# A nanobody at the surface of a DUF2442 protein

The target is a DUF2442 domain-containing protein from Flavobacteriales: MMTLIWVTKAEYVSDYKINFTFNTGEEVIVNLEQYLDDGIFLKLKKKDYFRNFKLNSWTVEWENGADFSPEFLYSLKPDKELIL

The starting binder is a nanobody (VHH): QVQLVESGGGLVQPGGSLRLSCAASGSDFRLSAHGWYRQAPGKQRELVAHILNERRTDYADSVKGRFTISRDNAKNTVYLQMNSLKPEDTAVYYCNEERLPIGSHDRYDDEERNSWGQGTQVTVSS

This is the structural model for those sequences.
Amino acid sequence: MMTLIWVTKAEYVSDYKINFTFNTGEEVIVNLEQYLDDGIFLKLKKKDYFRNFKLNSWTVEWENGADFSPEFLYSLKPDKELIL
Amino acid sequence: QVQLVESGGGLVQPGGSLRLSCAASGSDFRLSAHGWYRQAPGKQRELVAHILNERRTDYADSVKGRFTISRDNAKNTVYLQMNSLKPEDTAVYYCNEERLPIGSHDRYDDEERNSWGQGTQVTVSS
């Protein structure tokens, strides 16, 4: 049986990159730029808007209702594997 | 449309090894999770191994330490390395691909979300 994955911490890095920490203890920087070209995500192409996300009990969300599922975020190739 | 083709099954003696392969086409392989399921005669299909990415794998208790799931994103292929095989491992093995929703605004029907191969037979017998 698979254990649920969720985001426990999210910190803006630069451009369209966020440093995510998951309930697994893993910390990865993910570049979300290529996922912002459609629908509810279009507004996030404005970097000042992208930066103003908040973390709920499950994942990051923006004021307009955009969010990313934790499994999707976890599945993405890390932009950097080393944070420090 | 997604197509999954399993291969590598066969007849093997107890203690032997097999490597199953599942070649995927018609999907965004990198944005999907993958699994191996098995079904023995008279039993329900059960999860054997699951992979979200190289850092996140899960196994049924009955196969932990003996089976390893992996995948090659460049070849759109999922593997199941089966070592120390037992008669209880005899089953048809199915590959599964699950499309991952991007966010809460994505809604996939079960049909769109899950794709299945036709299966490959593994028989462990003397």

Residues are numbered sequentially along each chain, not by an antibody scheme.

The site has two aromatic patches. The binder's CDR2 gathers around target Y74, reaching M2, T3, I5 and the acidic E26. CDR3 lies against target I40, F41, F68 and F72, with hydrogen bonds to D67 and S69. Both loops touch target E71.

All structures and effects described here come from prediction, not measurement, and real binding may differ. Each mutant is built on, and compared with, the best design so far, called the template.

## 1. L31Y/L52Y

Once L31Y/L52Y is introduced, the nanobody is predicted to bind far more weakly. In the template, L31 rests on target F72, and L52 on target E71 and Y74. The mutant cannot be placed reliably. Tyrosine may be too bulky at one or both positions, and the leucines stay.

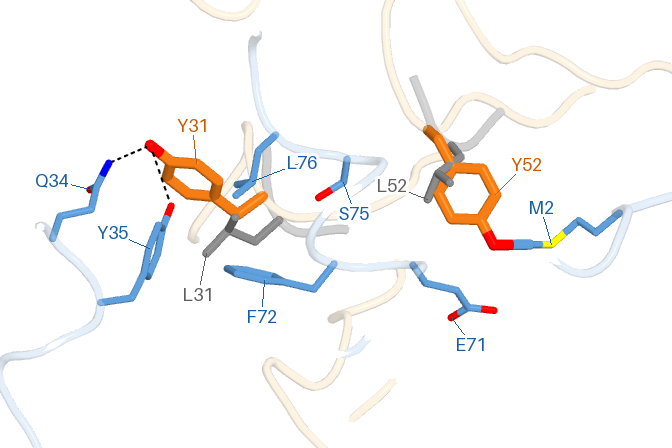
L31Y/L52Y near target Y35, E71, F72 and S75, with old side chains gray, new ones orange and target residues blue. The close-ups each come from a single predicted structure, whose polar contacts are dashed; the text goes by what most predictions agree on, which may be fewer bonds.

## 2. N53L/G103L

N53L/G103L is likely to be very detrimental to binding. Binder N53 hydrogen-bonds to the backbone of target Y74, which a leucine side chain cannot do. Binder G103 skims target D67, F68 and S69, where room may be scarce. With no dependable model of the complex, either substitution could be responsible.

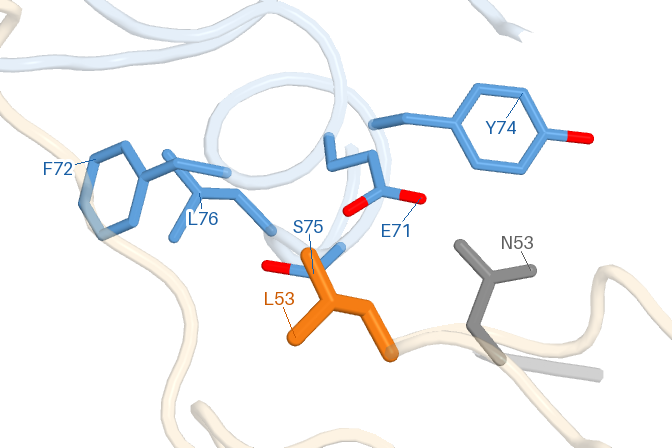
N53L, laid onto the template's pose, beside target Y74 and S75.

## 3. I102V/G103L

The expected effect of I102V/G103L is to weaken binding greatly. Binder I102 nestles among target F41, F68 and F72 while its backbone pairs with that of S69. Valine would fill this patch less fully, although the mutant's pose is uncertain. G103L has now appeared in two large losses, which casts suspicion on it without isolating it.

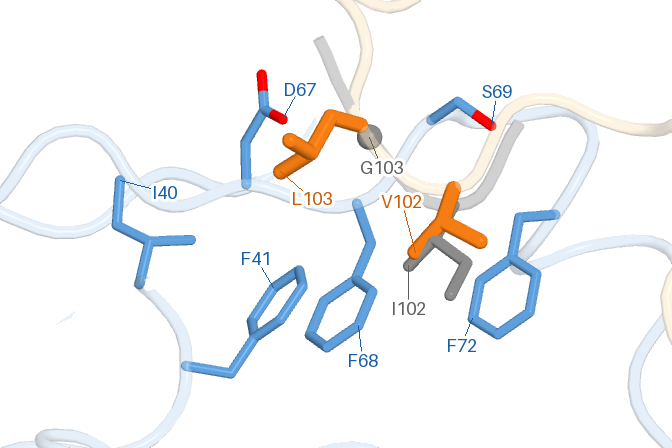
I102V/G103L with target F41, D67, F68, S69 and F72.

## 4. R56L

With R56L, the nanobody becomes a tighter binder in the prediction. The arginine lies against target I5 and Y74 and hydrogen-bonds to the backbone of T3. Leucine gives up that bond but packs against all three, and binder D58 gains hydrogen bonds to the backbone and side chain of target T3. A compact hydrophobic residue seems to suit this surface while letting a neighbor supply the polar contacts. This mutant becomes the template.

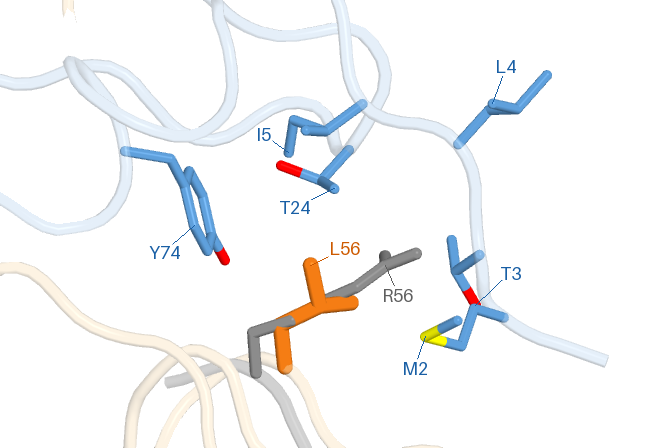
R56L among target T3, I5 and Y74.

## 5. R55G

Relative to the new template, R55G is likely to be highly detrimental. Binder R55 forms a salt bridge with target E26 and leans on Y74. Glycine can do neither and may also loosen CDR2, though the mutant yields no trustworthy pose to confirm this. The arginine is kept.

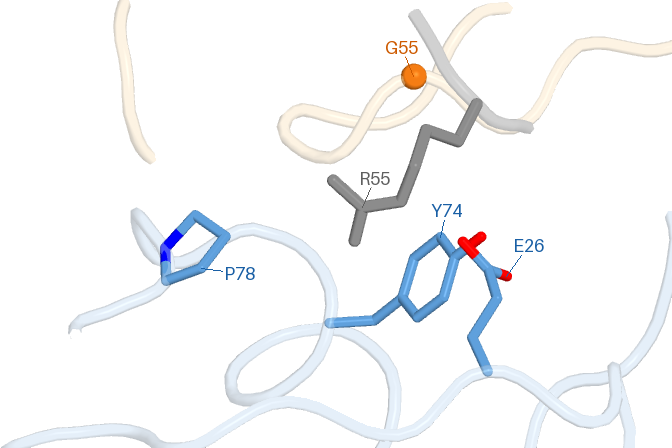
R55G, laid onto the template's pose, near target E26, Y74 and P78.

## 6. D58N/G103S

What D58N/G103S does to predicted binding is weaken it. Binder N58 still hydrogen-bonds to target T3 but loses the aspartate's backbone bond and its packing against M2 and T3. Binder S103 presses on target F41 and D67, while binder I102 loses its contact with F41, and binder R55 its packing on target Y74. Even these modest substitutions appear to unsettle established contacts, and neither is kept.

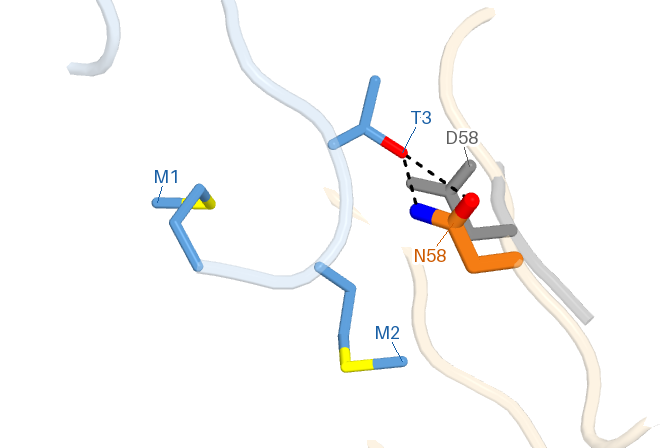
D58N beside target M1, M2 and T3.

## 7. R30K/R55Q

Once R30K/R55Q is introduced, the modelled binding is weaker. Binder R30 lies against target K77, a like charge, whereas K30 only brushes S75. Binder Q55 loses the salt bridge to target E26 and makes only glancing contacts. Taken with R55G, this suggests that the missing bridge is the main cost, although R30K may contribute.

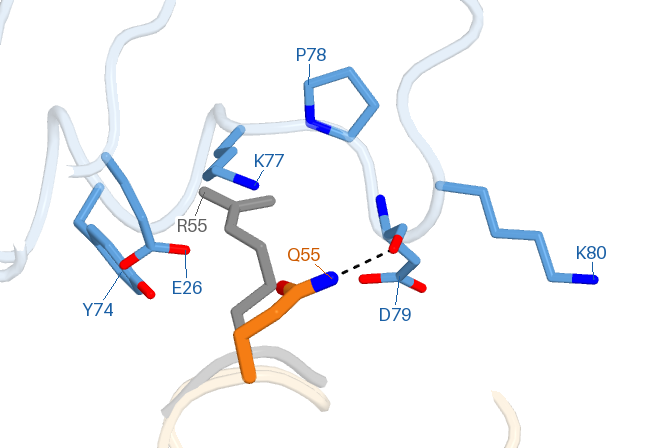
R55Q near target E26, Y74, K77, P78 and K80.

## 8. L52G

L52G is likely to do severe harm to binding. It removes the side chain that spans target E71 and Y74, and no convincing complex emerges. Together with the tyrosine double mutant, this suggests that binder position 52 needs a hydrophobic group of moderate size.

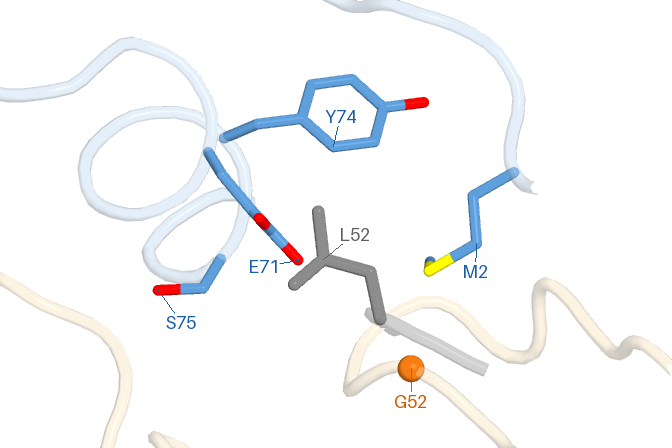
L52G with target M2, E71, Y74 and S75.

## 9. E98R/R107P

The computed effect of E98R/R107P is to strengthen binding. Binder E98 has no lasting contact with the target, but R98 forms a salt bridge with target E71. Position 107 makes no stable contact as either arginine or proline. The new charge pair is the plausible explanation, though proline could help by stiffening CDR3. Both substitutions enter the template.

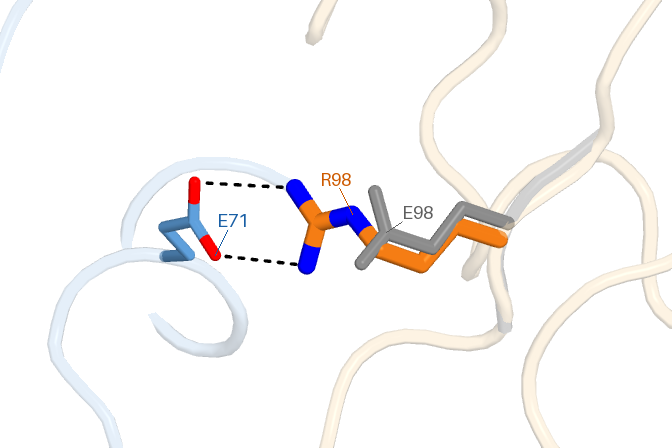
E98R and target E71.

## 10. R30D/P101R

With R30D/P101R in place, the nanobody is predicted to bind more tightly. Binder position 30 no longer touches target K77, and binder L31 leaves target F72. R101 keeps the backbone hydrogen bond that proline makes to target S69. No new contact explains the gain, though relief of repulsion from K77 is possible. The pair is carried forward.

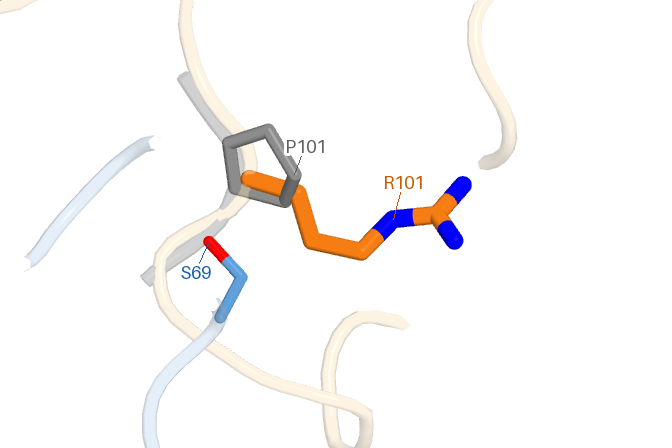
P101R beside target S69.

## 11. A33I

A33I is likely to be detrimental to binding. The alanine makes no regular target contact, and the isoleucine merely grazes target M2 and E71, while binder L31 returns to target F72. These contacts do not account for the loss; the branched side chain may crowd its neighbors. Alanine stays.

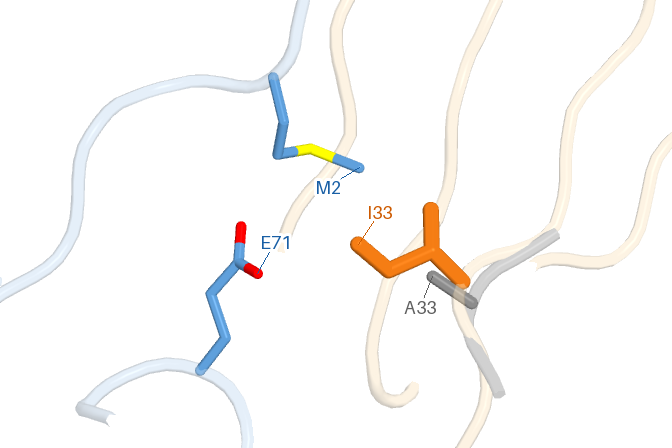
A33I near target M2 and E71.

## 12. D28N

D28N is expected to leave binding about as it is. Neither side chain engages the target, which probably explains the tolerance. Binder L31 again recovers its contact with target F72, without evident benefit. The template is unchanged.

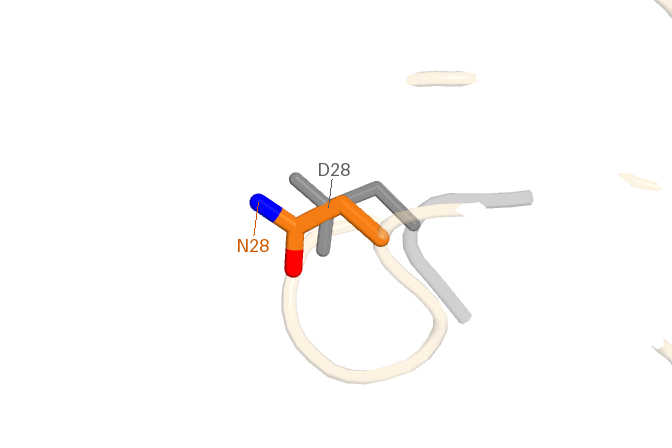
D28N, with no target residue close enough to be drawn.

## 13. E54T/D58Y

Once E54T/D58Y is introduced, the nanobody is computed to be a far weaker binder. Binder E54 has no persistent target contact, whereas D58 packs against target M2 and T3 and hydrogen-bonds to the latter. The mutant's placement is unresolved, but replacing that small carboxylate with a large ring is the likelier cause.

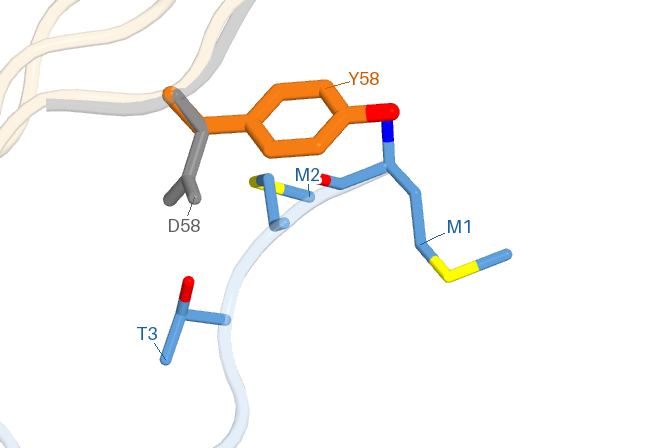
D58Y, laid onto the template's pose, beside target M1, M2 and T3.

## 14. A33I/D58Y

A33I/D58Y is likely to be strongly detrimental. Neither new side chain settles against the target, so the aspartate's hold on target M2 and T3 disappears, although binder L31 regains target F72. A33I alone costs less on the same template, which points to D58Y for the additional loss.

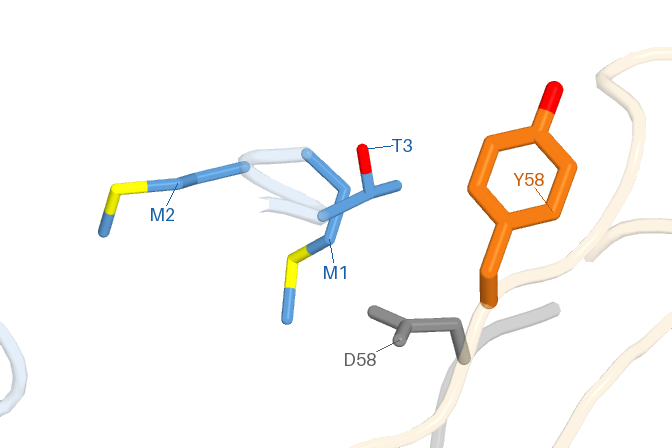
D58Y with target M1, M2 and T3.

## 15. R98E/S104F

What R98E/S104F does to modelled binding is weaken it. Restoring binder E98 removes the salt bridge to target E71. Binder F104 keeps its backbone hydrogen bond to target D67 but trades the serine hydroxyl's bond for packing, probably a poor exchange beside a carboxylate. The two effects cannot be separated, and neither substitution is kept.

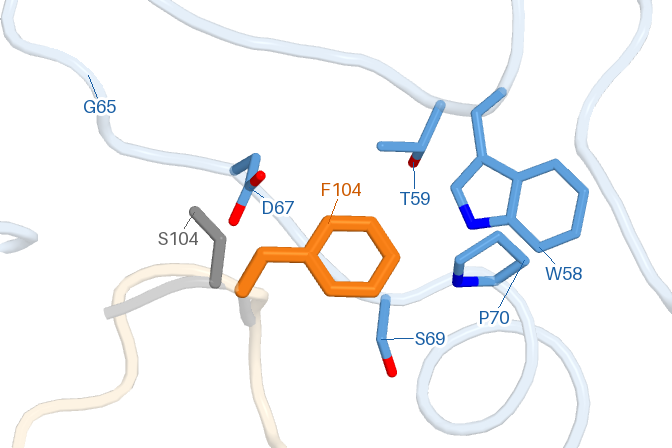
S104F near target W58, G65, D67 and S69.

## 16. L100H

With L100H, the nanobody is predicted to bind much more weakly. Binder L100 rests against target E71, and histidine touches both E71 and F72, so lost contacts are not the explanation. A rigid, polar ring may be costly to bury where leucine fits. The template keeps L100.

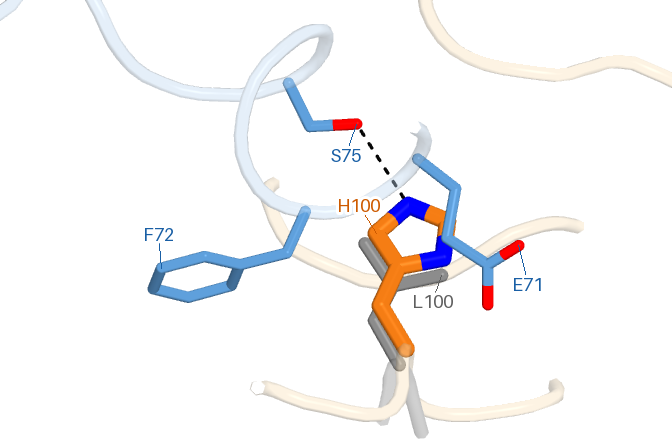
L100H beside target E71, F72 and S75.

## The resulting design

The best design is mutant 10, which carries R30D/R56L/E98R/P101R/R107P relative to the start. It is predicted to bind far better than the starting nanobody, and its interface is modelled with confidence.

Its sequence is: QVQLVESGGGLVQPGGSLRLSCAASGSDFDLSAHGWYRQAPGKQRELVAHILNERLTDYADSVKGRFTISRDNAKNTVYLQMNSLKPEDTAVYYCNERRLRIGSHDPYDDEERNSWGQGTQVTVSS

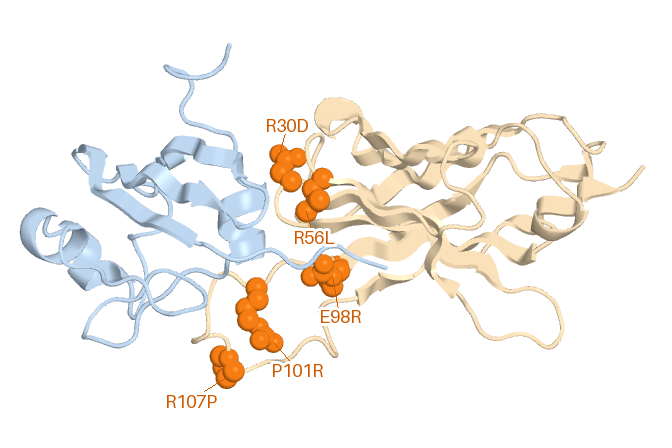
The final complex, with the target pale blue, the binder pale orange and the side chains that differ from the start as orange spheres.

## What this target wants from a binder

Around target Y74, the predictions favor medium-sized aliphatic side chains at binder positions 52 and 56, with N53 bonding to the target backbone. Polar partners border this patch: binder R55 pairs with target E26, and binder D58 hydrogen-bonds to target T3. At target E71, the favored design combines packing from L100 with a salt bridge from R98, although that arginine is never tested alone.

Further along CDR3, it keeps I102 against target F41, F68 and F72, glycine at 103, and the S104 hydroxyl beside target D67. The evidence for these three comes only from double mutants.

The predictions argue against removing the side chain at binder position 52 or the charge at 55, adding bulk at 33 or 58 and probably at 103, and placing histidine at 100. They favor keeping leucines on the packing surfaces and giving target E26 and E71 positive partners.